Biochemist: The target is the toxin CcdB, from Pseudomonadota.

Target sequence: MAQFSVYHNKNKATQARYPLLLNIQNDLLASMQTCVVVPLTKVDIMAHSPLSRLTPILPVQGQNYCMMTPQLAGIHKRELGAEVEVLTAYQHDIIAAVDFLLSGV

Starting minibinder: SLSREEIEELIEEFLKLIAKAEEKYEEEFESGDFGTPGDFDGPTRPDWILLAIIYLMYLIQELIETDDEEERERLREKIERIARMLEALLNS

Folding the sequences together gives this model.
């Protein structure tokens, strides 16, 4: 499991709203049984407002998702579904969102 | 500007803080009766601890890798802010 990997959400209570989970756990913490994830929700760019720094739009398998940074959570790794894609190319956008979240506190 | 020795001392100080925070997080998360954290209603206190650890590790790596004096000062200020947030979380 790598930092910035995207997984299917196995939780039936939330998967309709948040079909994908973005892992932001640092690789140096990979031995922990939990990881911090940010839920992704599908969006249509043509119907969506301009990109927010806090909730950037990330492409996953050719579809656009909003990174719902204020909704992040630590979860047990067993709650992760299959790996879908690795978003290392967008790490700066992802880290900027985390930075913005932490600056607001 | 920060000398190399000052950067190394800062890194050692915050790595010690990170190790302490990892122990606290593991005690609380593994021993607690936290429900399913996958309801995504917003971060809990253990989530904030873990996020702060992750971000501090990222900032320390950036501090090591940058040669720009102005960027180092910006990183130092940010690291100190996040470290004080983490210390507050650990002392509750």
């Amino acid at each position: 499991m790598a930092q910035f990997s995207v997984y299917h959400n196995k939780n039936k209570a939330t998967q309709a709203r948040y079909p994908l989970l973005l892992n932001i756990q640092n690789d140096l913490l990979a031995s922990m049984q939990t990881c911090v994830v940010v839920p992704l929700t599908k969006v249509d760019i043509m119907a969506h407002s301009p990109l927010s720094r806090l909730t950037p739009i990330l492409p996953v398998q050719g579809q656009n998702y909003c990174m719902m940074t204020p909704q992040l959570a630590g979860i047990h790794k067993r709650e992760l579904g299959a790996e879908v894609e690795v978003l290392t190319a967008y790490q700066h956008d992802i880290i900027a969102a985390v930075d913005f979240l932490l600056s607001g506190v | 500007s920060l000398s190399r020795e000052e950067i190394e001392e800062l890194i050692e100080e915050f790595l010690k803080l990170i190790a302490k925070a990892e122990e606290k997080y593991e005690e609380e998360f593994e021993s607690g009766d936290f429900g399913t954290p996958g309801d995504f209603d917003g971060p809990t206190r253990p989530d904030w601890i873990l996020l702060a650890i992750i971000y501090l590790m990222y900032l320390i790596q950036e501090l090591i890798e940058t040669d720009d004096e102005e960027e180092r000062e910006r990183l130092r200020e940010k690291i100190e802010r996040i470290a004080r947030m983490l210390e507050a979380l650990l002392n509750s």

Structural biologist: Every structure and outcome here is computed by prediction, and none is measured in an assay.

Biochemist: What does methionine in place of the binder's Phe14 do?

Structural biologist: Phe14, in helix 1, has no steady target contact. The edit brings a predicted gain, making this the current lead. Methionine makes no steady contact either, though binder Ile54 now meets target Asn26. Any benefit is presumably indirect.

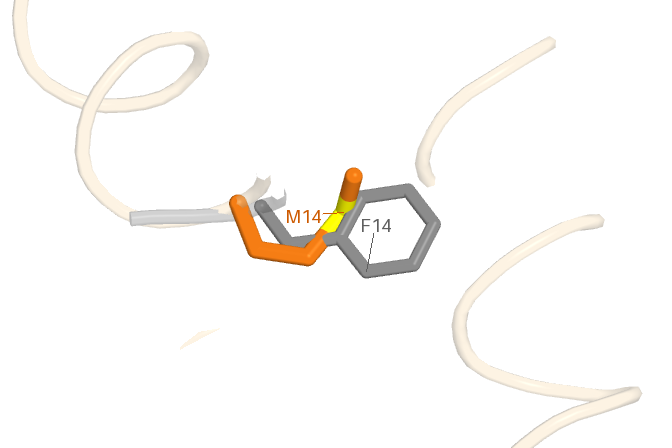
Methionine in place of Phe14, with the old side chain gray and the new orange; target residues, blue in close-ups, are too distant to appear. Only one of the repeated predictions is pictured each time, with dashes for its possible hydrogen bonds; only those that persist from model to model count as bonds in the text.

Biochemist: And lysine in place of Ile54, in helix 2?

Structural biologist: Ile54 rests against the target's Gln25, Asn26 and Val36. The predicted effect is negative. Lysine trades those partners for target Leu29, probably because a long, charged chain fits poorly where a compact hydrophobic one sat.

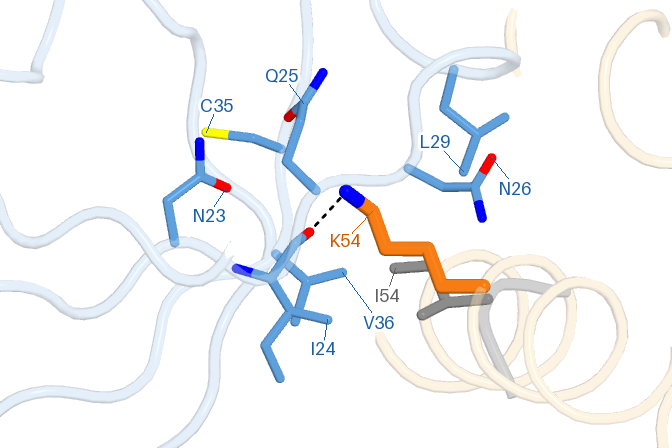
Lysine in place of Ile54, with target residues including Gln25, Asn26, Leu29 and Val36.

Biochemist: What about leucine in place of Tyr58?

Structural biologist: Tyr58 lies against target Ile95, and the edit is expected to reduce affinity. Leucine only grazes target Gln3 and Asn26, apparently lacking the ring's reach toward Ile95.

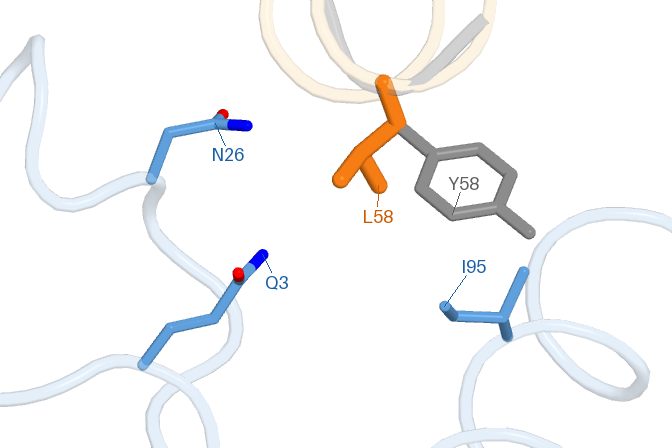
Leucine in place of Tyr58, with target Gln3, Asn26 and Ile95.

Biochemist: Suppose we take arginine in place of Glu22 and methionine in place of Phe40?

Structural biologist: Glu22, in helix 1, just brushes target Leu29, while the loop residue Phe40 contacts target Thr14, Tyr18, Leu21, Val37, Pro39 and Ala73. Together the edits give a predicted gain, and both enter the current lead.

Arg22 lies along target Leu29 and Met32 and hydrogen-bonds to Ser31. Met40 only skims target Gln71, but the loop finds other holds: binder Phe34 on target His76, binder Pro37 on target Leu21, and a backbone hydrogen bond from binder Gly35 to target Gly74. These may compensate for the lost ring, though neither edit can be credited alone.

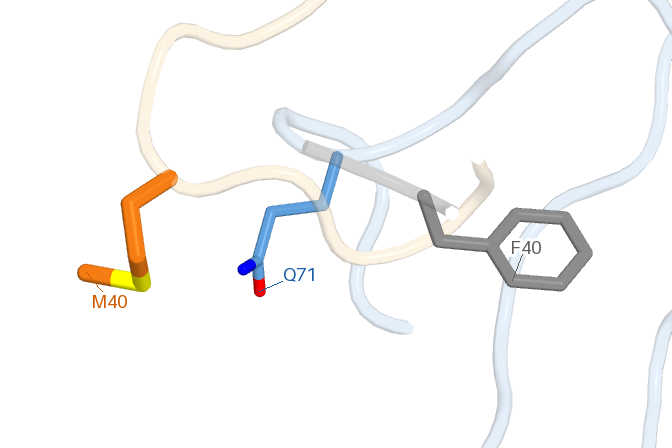
Methionine in place of Phe40 near target Gln71, with the old binder laid onto the new pose.

Biochemist: How does alanine in place of Met57 fare?

Structural biologist: Met57, in helix 2, touches target Leu28 and Leu29. The prediction is essentially unchanged, so methionine stays. Alanine reaches both leucines and target Asn26, which binder Gln61 now hydrogen-bonds. A long side chain seems unnecessary here.

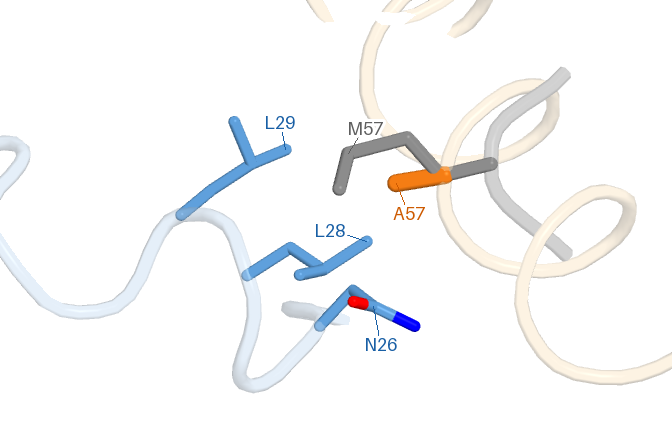
Alanine in place of Met57, with target Asn26, Leu28 and Leu29.

Biochemist: And asparagine in place of Asp47?

Structural biologist: Asp47, in helix 2, sits against target Ala73 and hydrogen-bonds to the backbone of Gly74. This is a predicted loss. Asparagine keeps both contacts, but binder Phe34 leaves target Ile75 and His76, and binder Gly35 loses its backbone bond. Perhaps the charge helps position that loop.

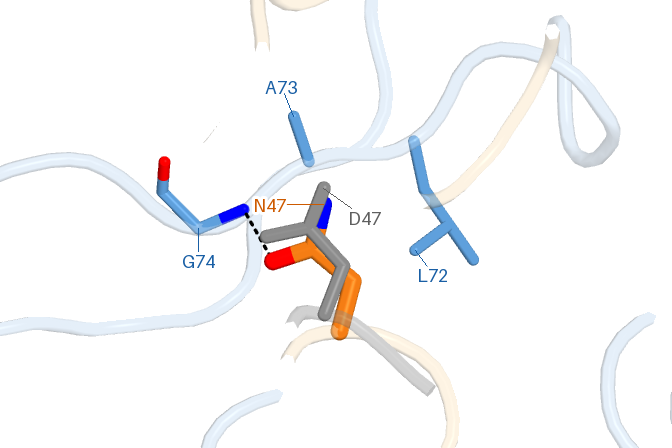
Asparagine in place of Asp47, with target Leu72, Ala73 and Gly74.

Biochemist: What happens with glycine in place of Met40 and alanine in place of Leu50?

Structural biologist: Met40 has only its light touch on target Gln71, whereas Leu50, in helix 2, nestles among target Met32, Thr34 and Val36. The predicted loss is large. Gly40 has no steady contact, Ala50 scarcely reaches Val36, and binder Gly38 loses its backbone bond to Gln71. Lost packing and a looser loop could both contribute.

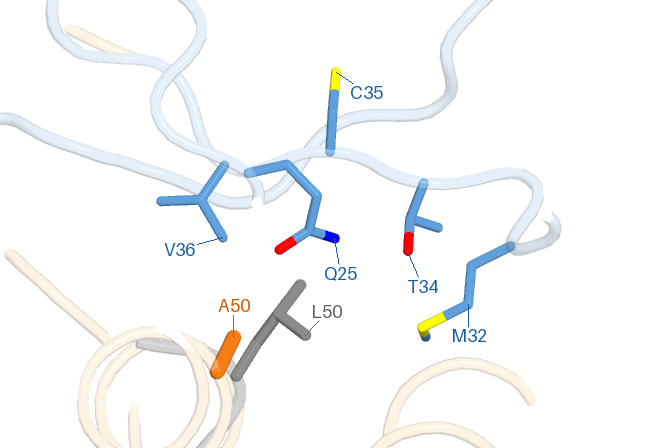
Alanine in place of Leu50, with target residues including Met32, Thr34 and Val36.

Biochemist: What about methionine in place of Pro43?

Structural biologist: This loop proline leans on target Leu72. The predicted effect is negative, although methionine keeps Leu72 and adds target Leu101. The contacts don't explain it; proline's rigidity may be what matters.

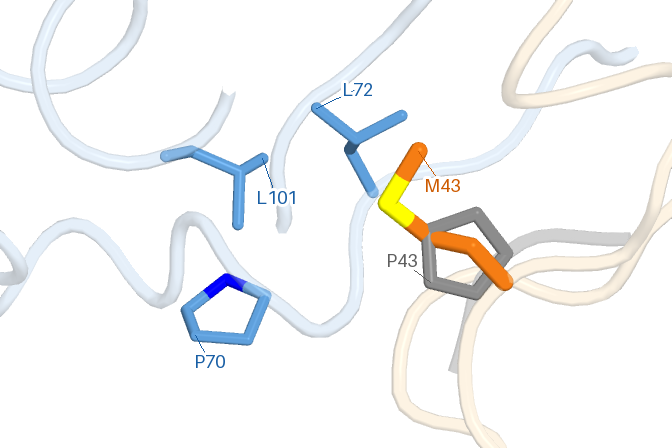
Methionine in place of Pro43, with target Pro70, Leu72 and Leu101.

Biochemist: And leucine in place of Arg22?

Structural biologist: Arg22 covers target Leu29 and Met32 and bonds to Ser31. Predicted affinity holds about level, and arginine is retained. Leucine keeps the packing without the hydrogen bond, suggesting that bond is dispensable.

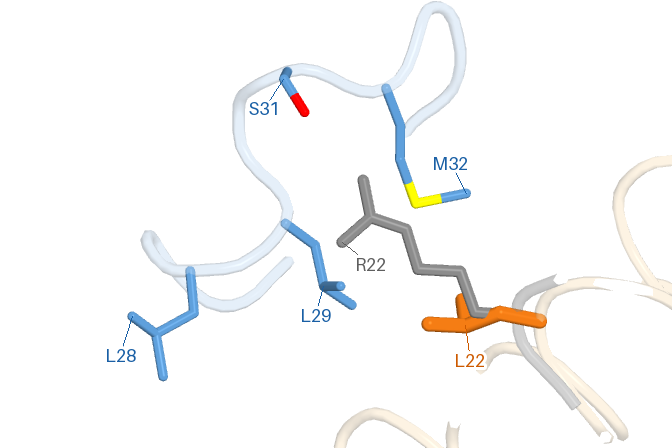
Leucine in place of Arg22, with target Leu28, Leu29, Ser31 and Met32.

Biochemist: How about glutamine in place of Leu50 with aspartate in place of Tyr55?

Structural biologist: Leu50 fills the patch at target Met32, Thr34 and Val36. Tyr55, also in helix 2, rests on target Asp99 and Leu102 and hydrogen-bonds to Asp99. The pair is expected to reduce affinity sharply. No reliable bound arrangement emerges, so new contacts are unknown. Polarity in a hydrophobic patch and repulsion from Asp99 are both plausible causes.

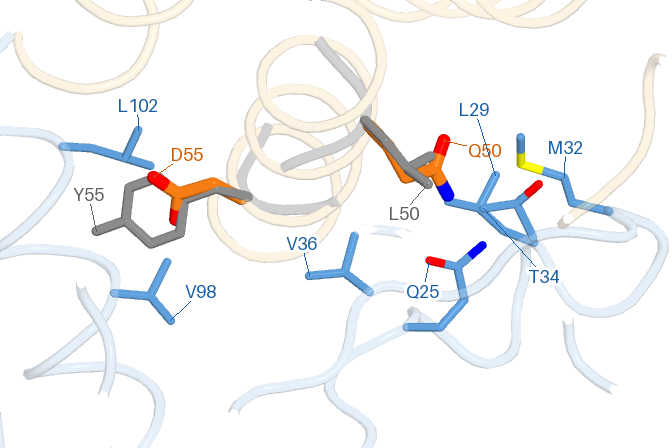
Aspartate in place of Tyr55 and glutamine in place of Leu50, laid onto the earlier design's pose, with target residues including Met32, Val36 and Leu102.

Biochemist: What does asparagine in place of Asp39 do?

Structural biologist: Asp39, in the loop, hardly touches target Gln71. The predicted effect is neutral, so aspartate stays. Asparagine makes the same faint contact, and the charge seems unimportant here.

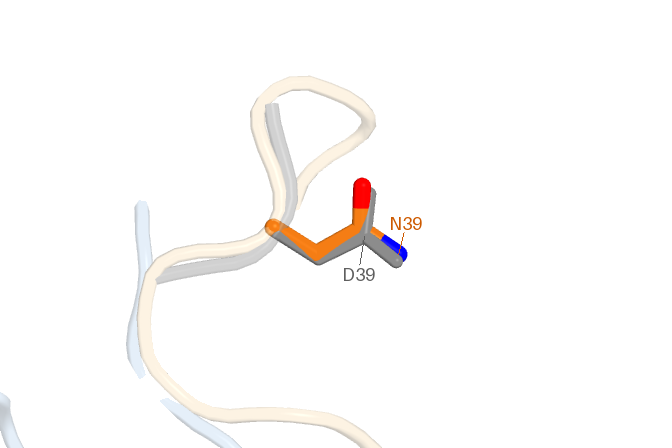
Asparagine in place of Asp39, with no target residue close enough to draw.

Biochemist: And alanine in place of Leu50 by itself?

Structural biologist: Leu50's partners are again target Met32, Thr34 and Val36. There is a predicted loss, milder than with Gly40 alongside. Alanine retains only a trace of contact with Val36, and binder Tyr25 and Met57 slip off target Thr34 and Leu29, respectively. Leucine's bulk probably supports this whole patch, and Gly40 apparently added a cost of its own.

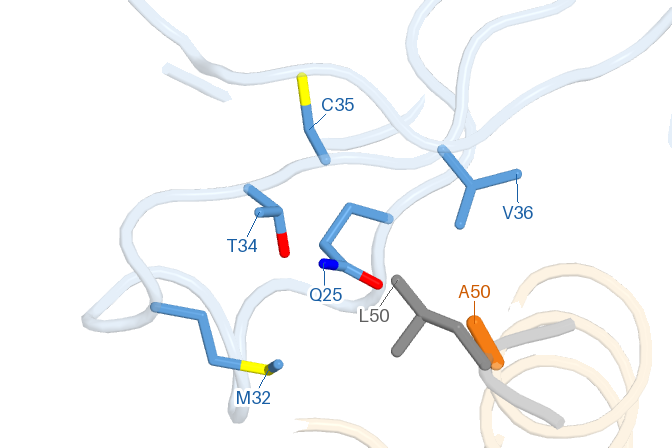
Alanine in place of Leu50, with target Gln25, Met32, Thr34, Cys35 and Val36.

Biochemist: What about lysine in place of Tyr55?

Structural biologist: The tyrosine contacts target Leu102 and bonds to Asp99. The predicted effect is strongly negative. Lysine still touches Leu102 and forms a salt bridge with Asp99, but binder Lys78 loses its own bridge to that aspartate. The edit seems to give up a ring merely to exchange one bridge for another.

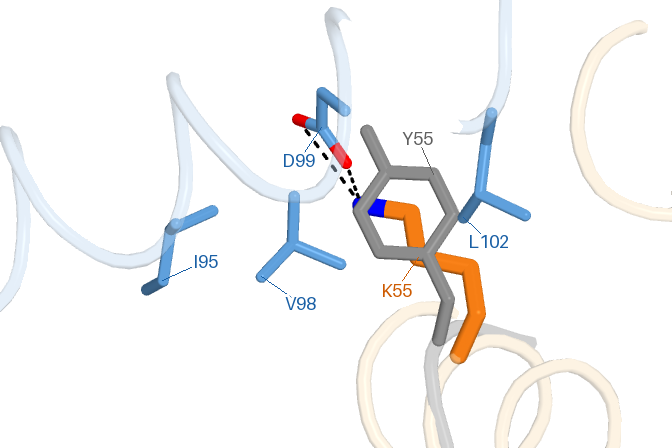
Lysine in place of Tyr55, with target Ile95, Val98, Asp99 and Leu102.

Biochemist: And arginine in place of Tyr55, together with arginine in place of Lys78?

Structural biologist: Both original residues engage target Asp99, Tyr55 by its hydrogen bond and Lys78, from helix 3, by its salt bridge. This candidate shows a predicted loss. Both arginines bridge to Asp99, and Arg55 contacts target Leu102, but binder Arg81 loses its bond to Leu102's backbone. Extra charge pairing apparently cannot replace the ring, though the edits aren't separated.

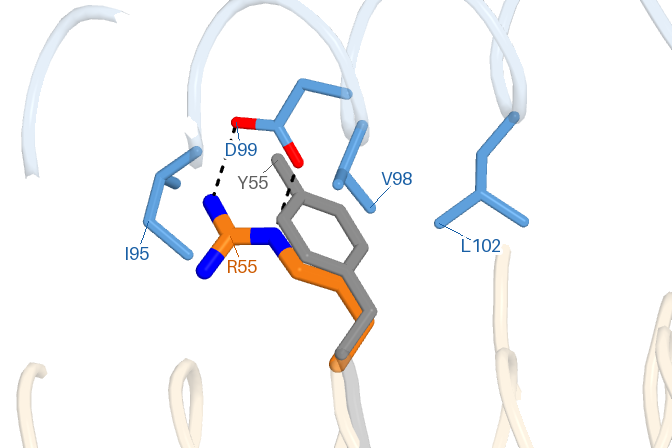
Arginine in place of Tyr55, with target Ile95, Val98, Asp99 and Leu102.

Biochemist: How does serine in place of Tyr55 compare?

Structural biologist: Tyr55 spans target Asp99 and Leu102, and this edit is expected to reduce affinity. Serine hardly reaches either, and binder Arg81 again loses its bond. A hydroxyl on so short a side chain is probably too far away.

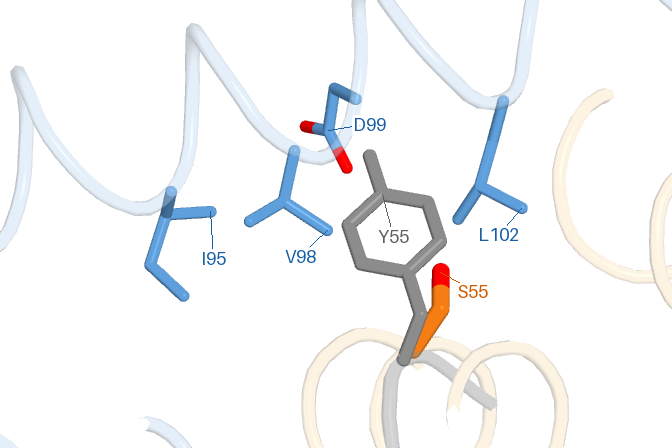
Serine in place of Tyr55, with target Ile95, Val98, Asp99 and Leu102.

Biochemist: What about alanine in place of Leu51?

Structural biologist: Leu51, in helix 2, sits between target Leu72 and Leu102. A large predicted loss follows. Alanine keeps only Leu72, and the binder's loop loses its holds on target Gly74, Ile75 and His76. The edit likely leaves a hollow in the hydrophobic center of the interface.

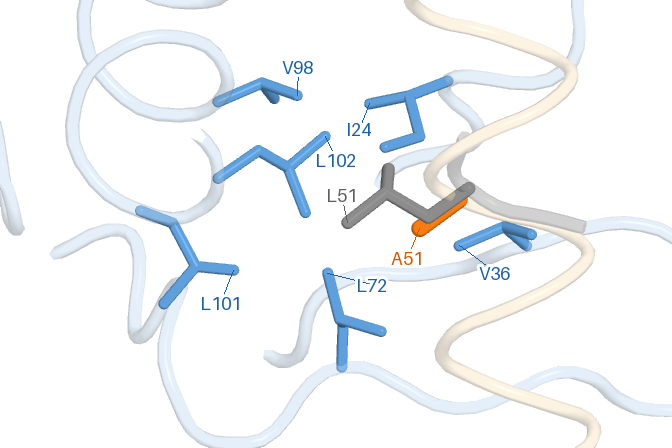
Alanine in place of Leu51, with target residues including Leu72, Val98 and Leu102.

Biochemist: And threonine in place of Tyr55?

Structural biologist: Against tyrosine, with its hold on target Asp99 and Leu102, the predicted effect is strongly negative. Threonine touches Leu102 but misses Asp99. The contacts don't explain why it fares worse than serine, though its branching may suit the helix poorly.

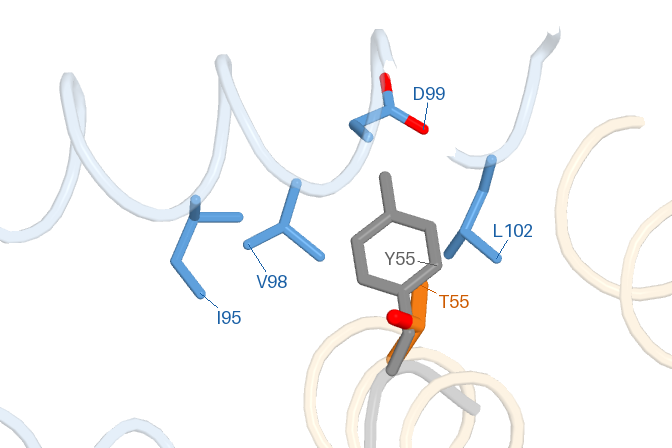
Threonine in place of Tyr55, with target Ile95, Val98, Asp99 and Leu102.

Biochemist: What of alanine in place of Leu51 plus arginine in place of Met85?

Structural biologist: Leu51 contacts target Leu72 and Leu102, and Met85, in helix 3, covers target Leu102 and Val105. The predicted loss is large. Ala51 keeps only Leu72, while Arg85 gives up the packing and bonds to Leu102's backbone, which binder Arg81 releases. Ala51 alone is already very costly, so arginine's share is unclear.

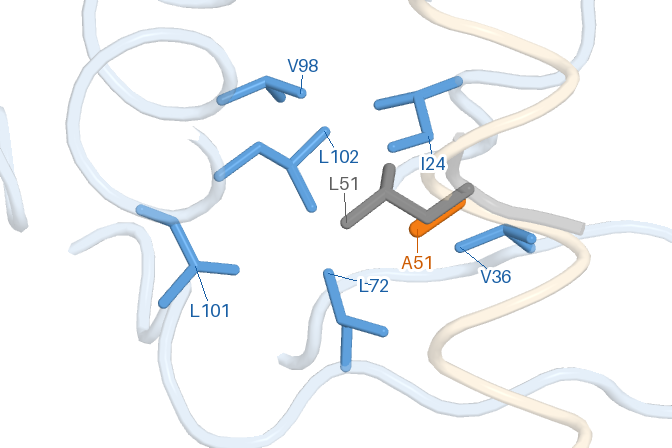
Alanine in place of Leu51, with target residues including Val36, Leu72 and Leu102.

Biochemist: Which design comes out best overall?

Structural biologist: The one carrying Met14, Arg22 and Met40. It shows a large predicted gain over the start, with a confidently modelled interface.

Final sequence: SLSREEIEELIEEMLKLIAKAREKYEEEFESGDFGTPGDMDGPTRPDWILLAIIYLMYLIQELIETDDEEERERLREKIERIARMLEALLNS

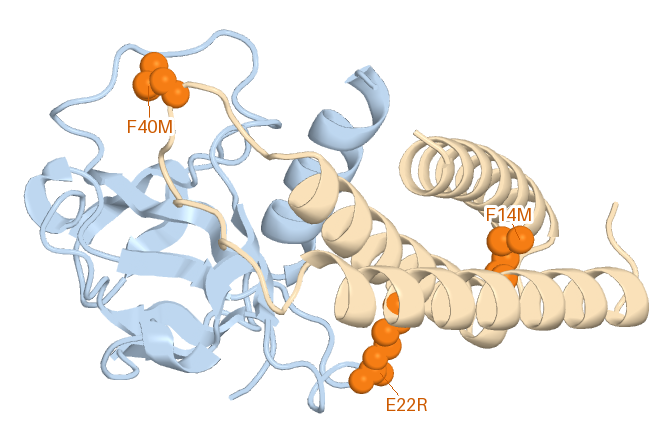
The final complex, with the target pale blue, the binder pale orange and side chains that differ from the start as orange spheres.

Biochemist: So what does this target want from a binder?

Structural biologist: The predictions favor substantial hydrophobic side chains along the binder's helix 2: Leu50 against target Met32 and Val36, Leu51 between target Leu72 and Leu102, and Ile54 by target Val36. They favor tyrosine at binder position 58, reaching target Ile95, and at 55, where it combines packing on target Leu102 with a hydrogen bond to Asp99.

They also favor keeping the binder's Asp47 and Pro43, with its loop lying along target Gly74 to His76. Binder positions 22, 39 and 57 look more tolerant. The edits to avoid are shrinking Leu50 or Leu51, putting lysine at 54, and trading Tyr55 for a small or charged residue, even one that forms a salt bridge.